# Nanobody variants against zinc finger CCHC domain-containing protein 17

Target, zinc finger CCHC domain-containing protein 17: MTQPKEDREPLGGFVASVTEYGAFIKIPGCRKQGLVHKTHMSSCRVDKPSEMVDVGDKVWVKVIGKEMKDDKLKLSLSMKVVNQGTGKDLDPNNVVRGEEEKTHV

Starting nanobody, numbered sequentially along the chain: EVQLVESGGGLVQPGGSLRLSCAASGFTSEFYDDSWVRQAPGKGLEWIGRIDDGGGTDYNPSLKSLVTISRDNSKNTLYLQMNSLRAEDTATYYCARTTYSVDGPEEIWGQGTTVTVSS

The predicted pose of the binder on its target:
Amino acid sequence: MTQPKEDREPLGGFVASVTEYGAFIKIPGCRKQGLVHKTHMSSCRVDKPSEMVDVGDKVWVKVIGKEMKDDKLKLSLSMKVVNQGTGKDLDPNNVVRGEEEKTHV
Amino acid sequence: EVQLVESGGGLVQPGGSLRLSCAASGFTSEFYDDSWVRQAPGKGLEWIGRIDDGGGTDYNPSLKSLVTISRDNSKNTLYLQMNSLRAEDTATYYCARTTYSVDGPEEIWGQGTTVTVSS
Repeated sequence: MTQPKEDREPLGGFVASVTEYGAFIKIPGCRKQGLVHKTHMSSCRVDKPSEMVDVGDKVWVKVIGKEMKDDKLKLSLSMKVVNQGTGKDLDPNNVVRGEEEKTHV
Repeated sequence: EVQLVESGGGLVQPGGSLRLSCAASGFTSEFYDDSWVRQAPGKGLEWIGRIDDGGGTDYNPSLKSLVTISRDNSKNTLYLQMNSLRAEDTATYYCARTTYSVDGPEEIWGQGTTVTVSS
């Protein structure tokens, strides 16, 4: 495993590319890029990721998912669980999965 | 192994309501976007709407007043509620999920469930 073990702590990173569905993030010290899907770019709805970030932007992320497939680690990242101005962890117990689930009894 | 299985189709009278289900299994991605699509006999595919992993929805404007898409995350099940059904709503209804990872999008379709609206 060549990925950092900071899946409980926010990480700094840079936007490597932007797609219609999200942004690929380069984390310093990590060989692999991670994906921030547009539903995790903000607590508000994001229709166009390019309106939220540009290539080269510094962002704060947390690892919210890891998948080993074909001996490759795939990282799923969230920006919405970290304050982008301060780097403060907004979900230290890692409970955010979807806004629909937060409204359940 | 990923799978989507639609159910709830059948024969319904005009003016009736029907709720279709789409059970998802085997998916491990946190990022996905679910859609309902239908195909009437002899016609092309018609997009009904979608719901993303955060609960955000979009609908075909032509159908917006007649349908509601929802998801129960505890059951991994997507729903399509249809009201005021007409003969023109006779179709095969499919659910589809696009998942997203560093390898890009991957789209999986269900087998479809048939709804017949008969007067």

All structures and effects on binding are computed predictions, not measurements.

(1) The first mutant, G55N+T57R, alters CDR2 of the starting nanobody, which serves as the initial reference. Binder Gly55 has no steady target contact, while Thr57 forms a backbone hydrogen bond with target Arg45. The predicted affinity is classed as improved, and the mutant becomes the reference. Asn55 also lacks a steady partner and Arg57 only grazes Arg45, so the contacts do not explain the gain, and this comparison cannot assign it to either edit.

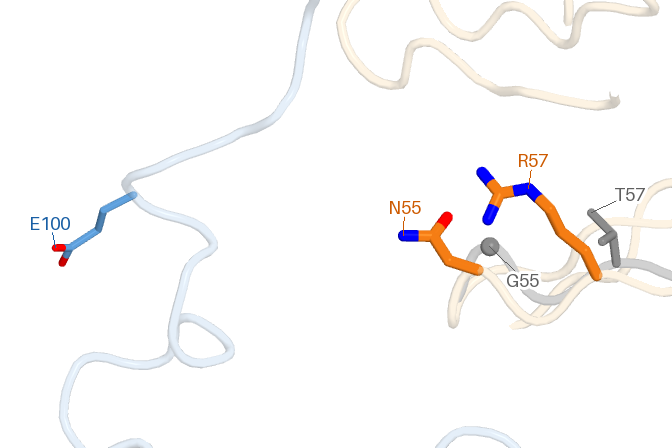
G55N+T57R is shown with target Glu100, with old side chains in gray, new ones in orange and target residues in blue. Dashes in these pictures mark polar contacts in a single prediction; the discussion ignores those that don't recur across predictions.

(2) T28Y replaces a CDR1 threonine that hydrogen-bonds to target Glu67. According to the structural model, the edit decreases binding, and the reference is kept. Tyr28 rests against Glu67 without the hydrogen bond. Both side chains carry a hydroxyl, but tyrosine probably holds it too far from the backbone to serve the same partner.

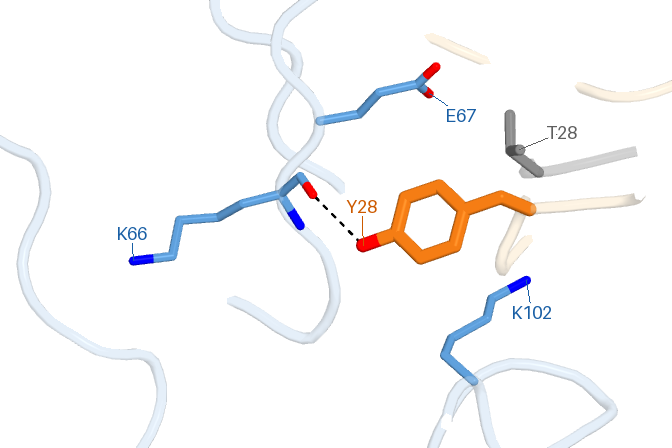
T28Y is shown with target Lys66, Glu67 and Lys102.

(3) D103W+P105V changes two CDR3 residues: Asp103, which forms a salt bridge with target Lys74, and Pro105, which lies against target Tyr21. The modelled complex is far less tight than that of the reference, and neither edit is retained. The mutant cannot be placed reliably on the target, so its contacts are unknown. Loss of the charge pair, loss of proline's restraint on the loop, or both could be responsible.

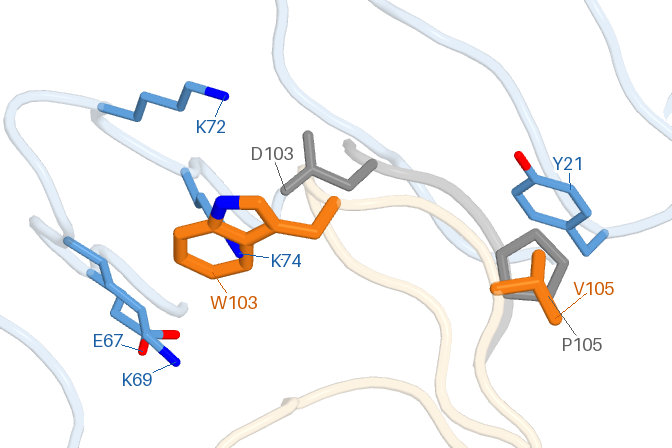
D103W+P105V is laid onto the reference pose, with target Tyr21 and Lys74 among the residues drawn.

(4) R57T restores threonine in CDR2, where Arg57 makes only glancing contact with target Arg45, and leaves binder Asn55 in place. According to the prediction, this mutant binds worse than the reference, so Arg57 stays. Thr57 touches Arg45 just as lightly, and the nanobody shifts on the target. The comparison isolates a benefit of arginine when Asn55 is present, although no direct contact accounts for it.

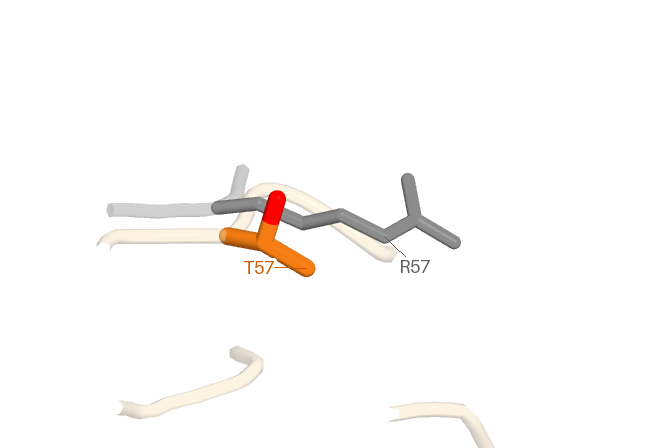
R57T is shown with no target residue close enough to be drawn.

(5) G104Y puts an aromatic side chain on a CDR3 glycine that brushes target Tyr21. With this edit, predicted binding suffers greatly, and Gly104 is kept. No dependable binding geometry emerges. The loop may need a backbone conformation that glycine adopts easily, or it may have no room for a ring beside Tyr21.

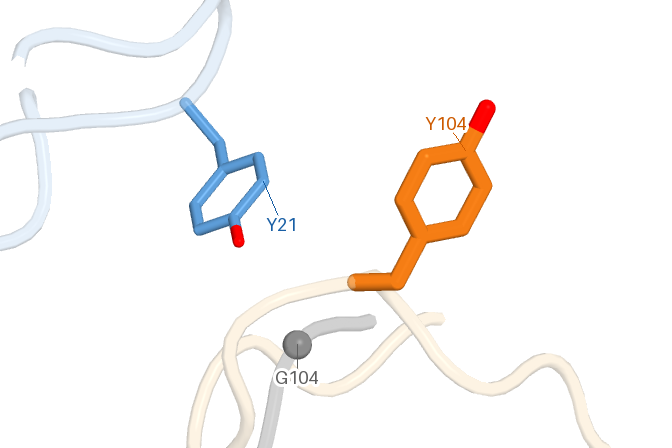
G104Y is laid onto the reference pose beside target Tyr21.

(6) P105M exchanges the CDR3 proline that sits against target Tyr21 for a flexible hydrophobic residue. The predicted affinity is classed as severely compromised, and the reference stands. The model leaves the position of Met105 uncertain. Proline both packs well on aromatic rings and restricts the backbone, so hydrophobicity alone is probably a poor substitute.

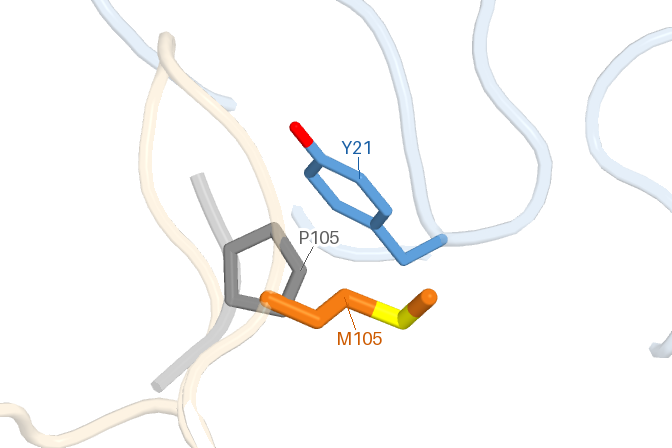
P105M is superimposed on the reference pose next to target Tyr21.

(7) D53F removes a CDR2 aspartate that both hydrogen-bonds to and packs against target Thr39. In the structural model, the edit sharply decreases binding, and it is dropped. The mutant has no well-defined placement. Phenylalanine cannot replace the carboxylate as a hydrogen-bond partner, and its bulk may also be hard to fit against this small polar residue.

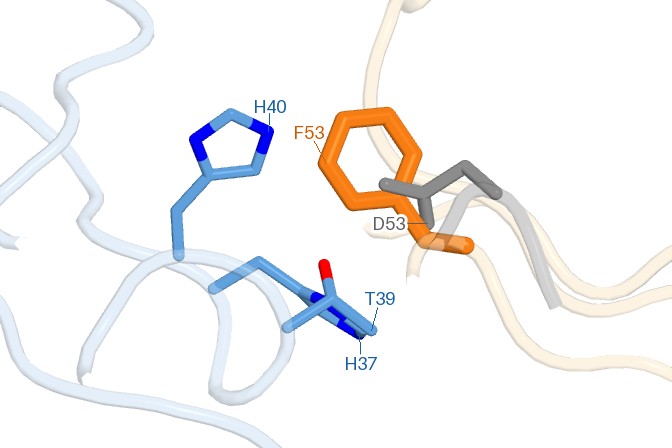
D53F is laid onto the reference pose with target His37, Thr39 and His40.

(8) E30H+D103W edits CDR1 and CDR3 together. In the reference, Glu30 lies against target Ile64 and Ser76, and Asp103 pairs with target Lys74. The complex is predicted to be much weaker than that of the reference, and both edits are discarded. Contacts cannot be assigned with confidence to either new residue. D103W is shared with mutant 3, which casts suspicion on the lost salt bridge, but neither mutant separates it from its companion edit.

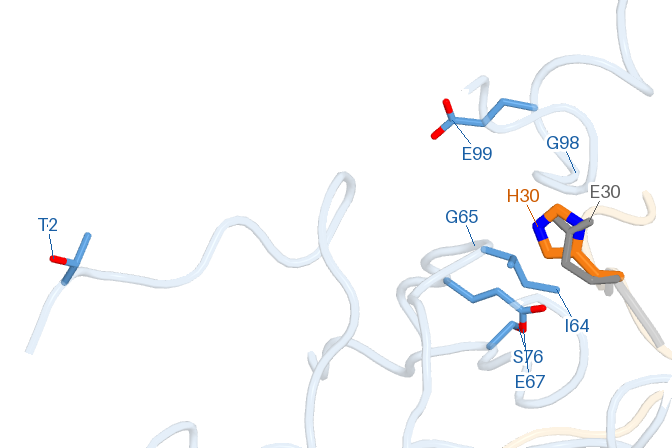
E30H is shown with surrounding target residues, including Ile64, Glu67 and Ser76.

(9) F31L+S101Y shrinks one binder side chain and enlarges another. Phe31 in CDR1 nestles among target Leu35, His37, His40, Ile64 and Ser76, while Ser101 in CDR3 skims target Phe24, Leu35 and Lys74. The prediction has this mutant binding far worse than the reference, which is retained. No reliable complex is obtained. Leucine may underfill the space occupied by the phenyl ring, or tyrosine may crowd the CDR3 contact, and the two effects cannot be told apart.

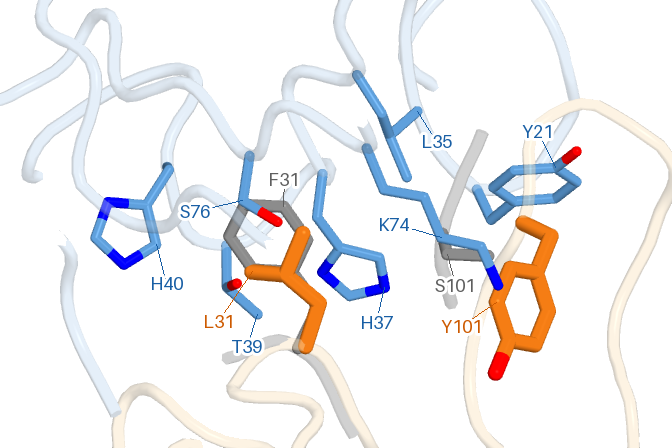
F31L+S101Y is laid onto the reference pose, with target residues including Leu35, His37, His40 and Lys74.

(10) D52L replaces a CDR2 aspartate in contact with target Thr39 by a nonpolar residue of similar shape. Here computed binding suffers heavily, and Asp52 remains. The model cannot settle on an orientation for the mutant. A single packing contact hardly explains so large a loss, but the carboxylate may help to organize CDR2 or suit the polar surface better than leucine does.

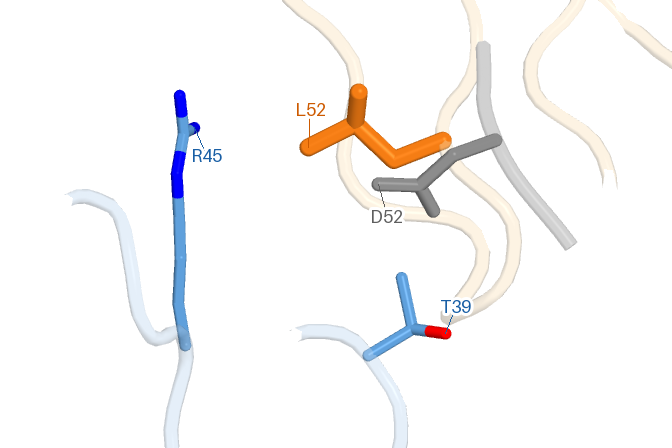
D52L is superimposed on the reference pose with target Thr39 and Arg45.

(11) F31R+V102H makes two hydrophobic binder positions polar. Phe31 contacts target Leu35, His37, His40, Ile64 and Ser76, and Val102 in CDR3 rests on target Phe24, Gly34, Leu35 and Lys74. The expected affinity is classed as greatly compromised, and the reference is unchanged. The new contacts are unresolved. Burying a charge or a polar ring against the hydrophobic side chains of the target's strands is probably costly, though the share of each edit is unknown.

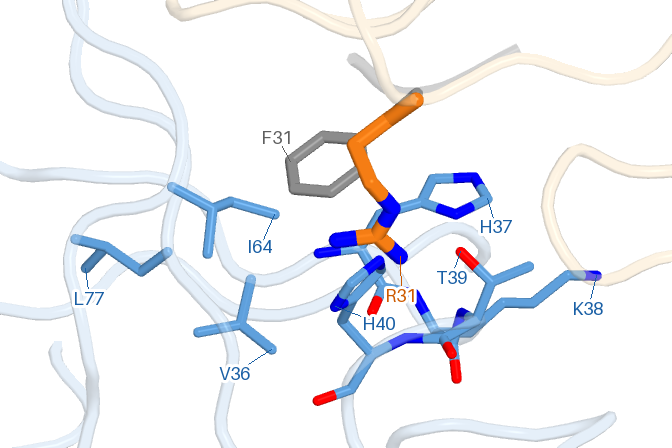
F31R is laid onto the reference pose, with target His37, His40 and Ile64 among the residues drawn.

(12) G54Y+Y100W adds bulk at Gly54 in CDR2, which scarcely reaches target Thr39, and at Tyr100 in CDR3, which packs against target Tyr21 and His37. According to the prediction, the mutant binds much worse than the reference, and neither edit is carried forward. Its arrangement on the target is uncertain. Either larger side chain could obstruct the fit, so the result does not establish what each position tolerates alone.

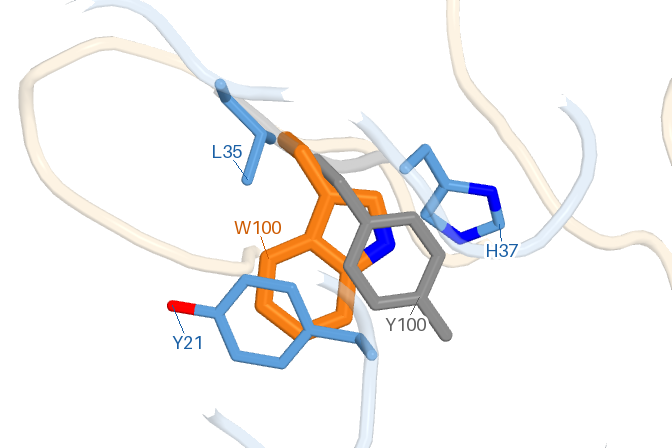
Y100W is laid onto the reference pose with target Tyr21, Leu35 and His37.

(13) D103R reverses the charge of the CDR3 aspartate paired with target Lys74. According to the structural model, the edit strongly decreases binding, and Asp103 is kept. Although no trustworthy pose is available, the likely cause is that an attraction to Lys74 becomes a repulsion, on a longer side chain. This single edit supports a preference for aspartate, consistent with both mutants containing D103W.

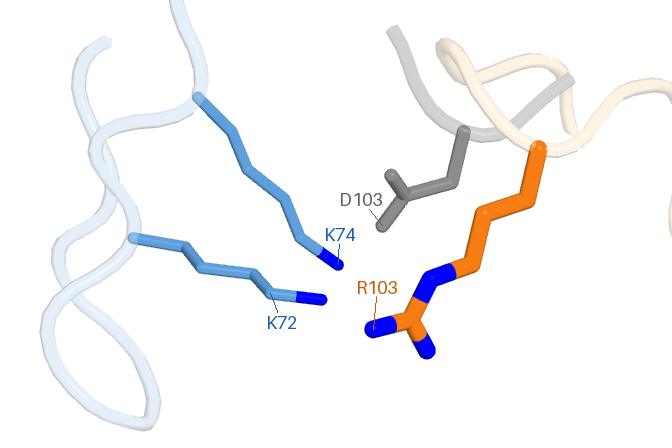
D103R is superimposed on the reference pose near target Lys72 and Lys74.

(14) G54A adds a methyl group to the CDR2 glycine that lightly touches target Thr39. The modelled complex is tighter than that of the reference, and this mutant becomes the new reference. Ala54 now packs against Thr39, alongside binder Asp52 and Asp53. The methyl group probably fills a small gap and may also make the loop less flexible.

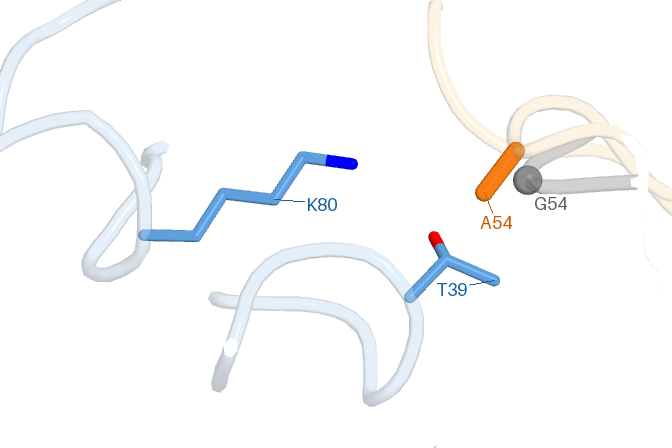
G54A is shown with target Thr39 and Lys80.

(15) E30P replaces the CDR1 glutamate, which in the current reference lies against target Arg97. The mutant is predicted to bind better than the reference and takes its place. Pro30 keeps the Arg97 contact and also meets target Ile64 and Ser76. Its compact nonpolar ring plausibly suits Ile64, and its restricted backbone may steady the neighbouring binder Phe31. Histidine, tried here only together with D103W, would offer no such restraint.

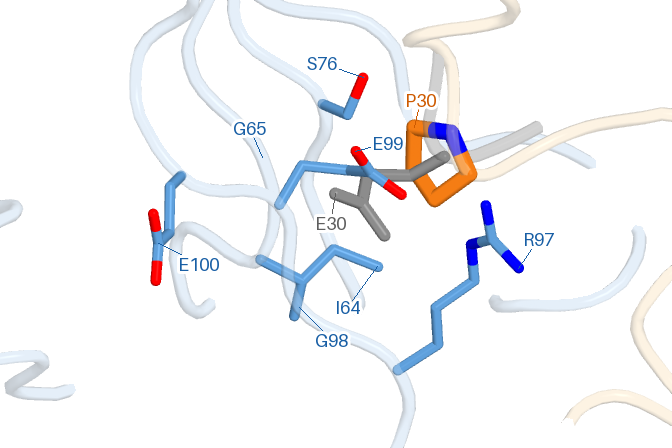
E30P is shown with surrounding target residues, including Ile64, Ser76 and Arg97.

(16) Y100A removes the CDR3 aromatic ring that contacts target Tyr21 and His37. With this truncation, predicted binding suffers severely, and Tyr100 is retained. The mutant has no convincing placement on the target. Alanine is presumably too short to reach the two target rings, which suggests that the tyrosine's packing is a major support of the interface.

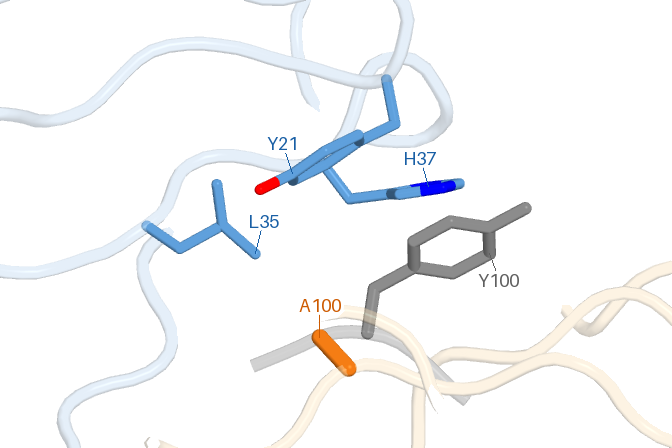
Y100A is laid onto the reference pose with target Tyr21, Leu35 and His37.

(17) S29I introduces a branched hydrophobic side chain at a CDR1 serine in marginal contact with target Glu99. The predicted affinity is classed as severely compromised, and the reference is kept. Ile29 packs against target Glu67. A nonpolar group there may hinder solvation of the carboxylate or disturb its hydrogen bond with binder Thr28, although the new contact alone does not explain the size of the loss.

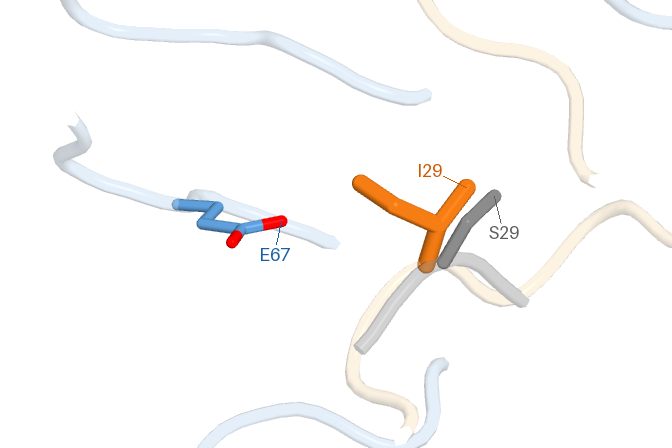
S29I is shown with target Glu67.

The best design of the series is mutant 15, which carries E30P+G54A+G55N+T57R and is predicted to bind far better than the starting nanobody.

Final sequence: EVQLVESGGGLVQPGGSLRLSCAASGFTSPFYDDSWVRQAPGKGLEWIGRIDDANGRDYNPSLKSLVTISRDNSKNTLYLQMNSLRAEDTATYYCARTTYSVDGPEEIWGQGTTVTVSS

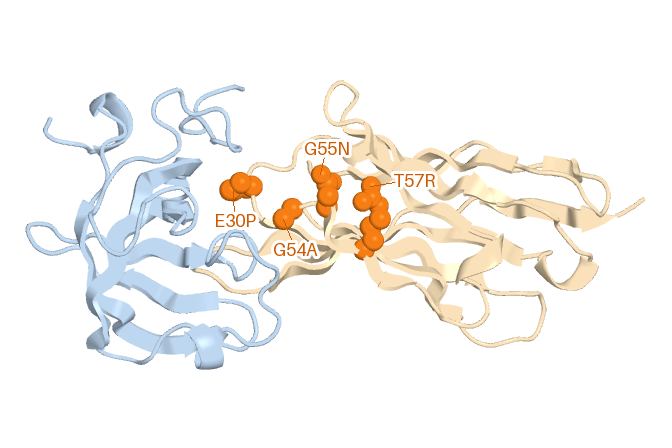
The whole final complex is shown with the target in pale blue, the binder in pale orange and the side chains that differ from the start as orange spheres.

The predictions favor a binder that covers the target's strands and adjacent loops with closely fitted aromatic and hydrophobic side chains. Binder Phe31 lies among target Leu35, His37, His40, Ile64 and Ser76, and binder Val102 rests on target Phe24, Gly34 and Lys74. Binder Tyr100 and Pro105 both meet target Tyr21, with Tyr100 also reaching target His37. Single edits support the aromatic ring at 100 and the proline at 105, whereas the case for Phe31 and Val102 rests on their contacts and on paired edits.

Around this core, the models favor short polar side chains with matched partners: binder Asp103 with target Lys74, binder Thr28 with target Glu67, and binder Asp52 and Asp53 with target Thr39. Binder Asp58 forms a salt bridge with target Arg45, while binder Arg50 brings a like charge close to that same arginine, but neither position is tested. Predicted gains come from compact packing residues, proline at binder position 30 and alanine at 54, and from arginine at 57, for reasons the contacts do not reveal. The separate contribution of binder Asn55 is unknown.

The predictions disfavor reversing the charge at binder position 103, replacing the small polar residues at 28, 29, 52 or 53 with aromatic or hydrophobic ones, and putting a large ring in place of Gly104. They favor keeping CDR3 and the polar pairings intact while adding small amounts of packing in CDR1 and CDR2.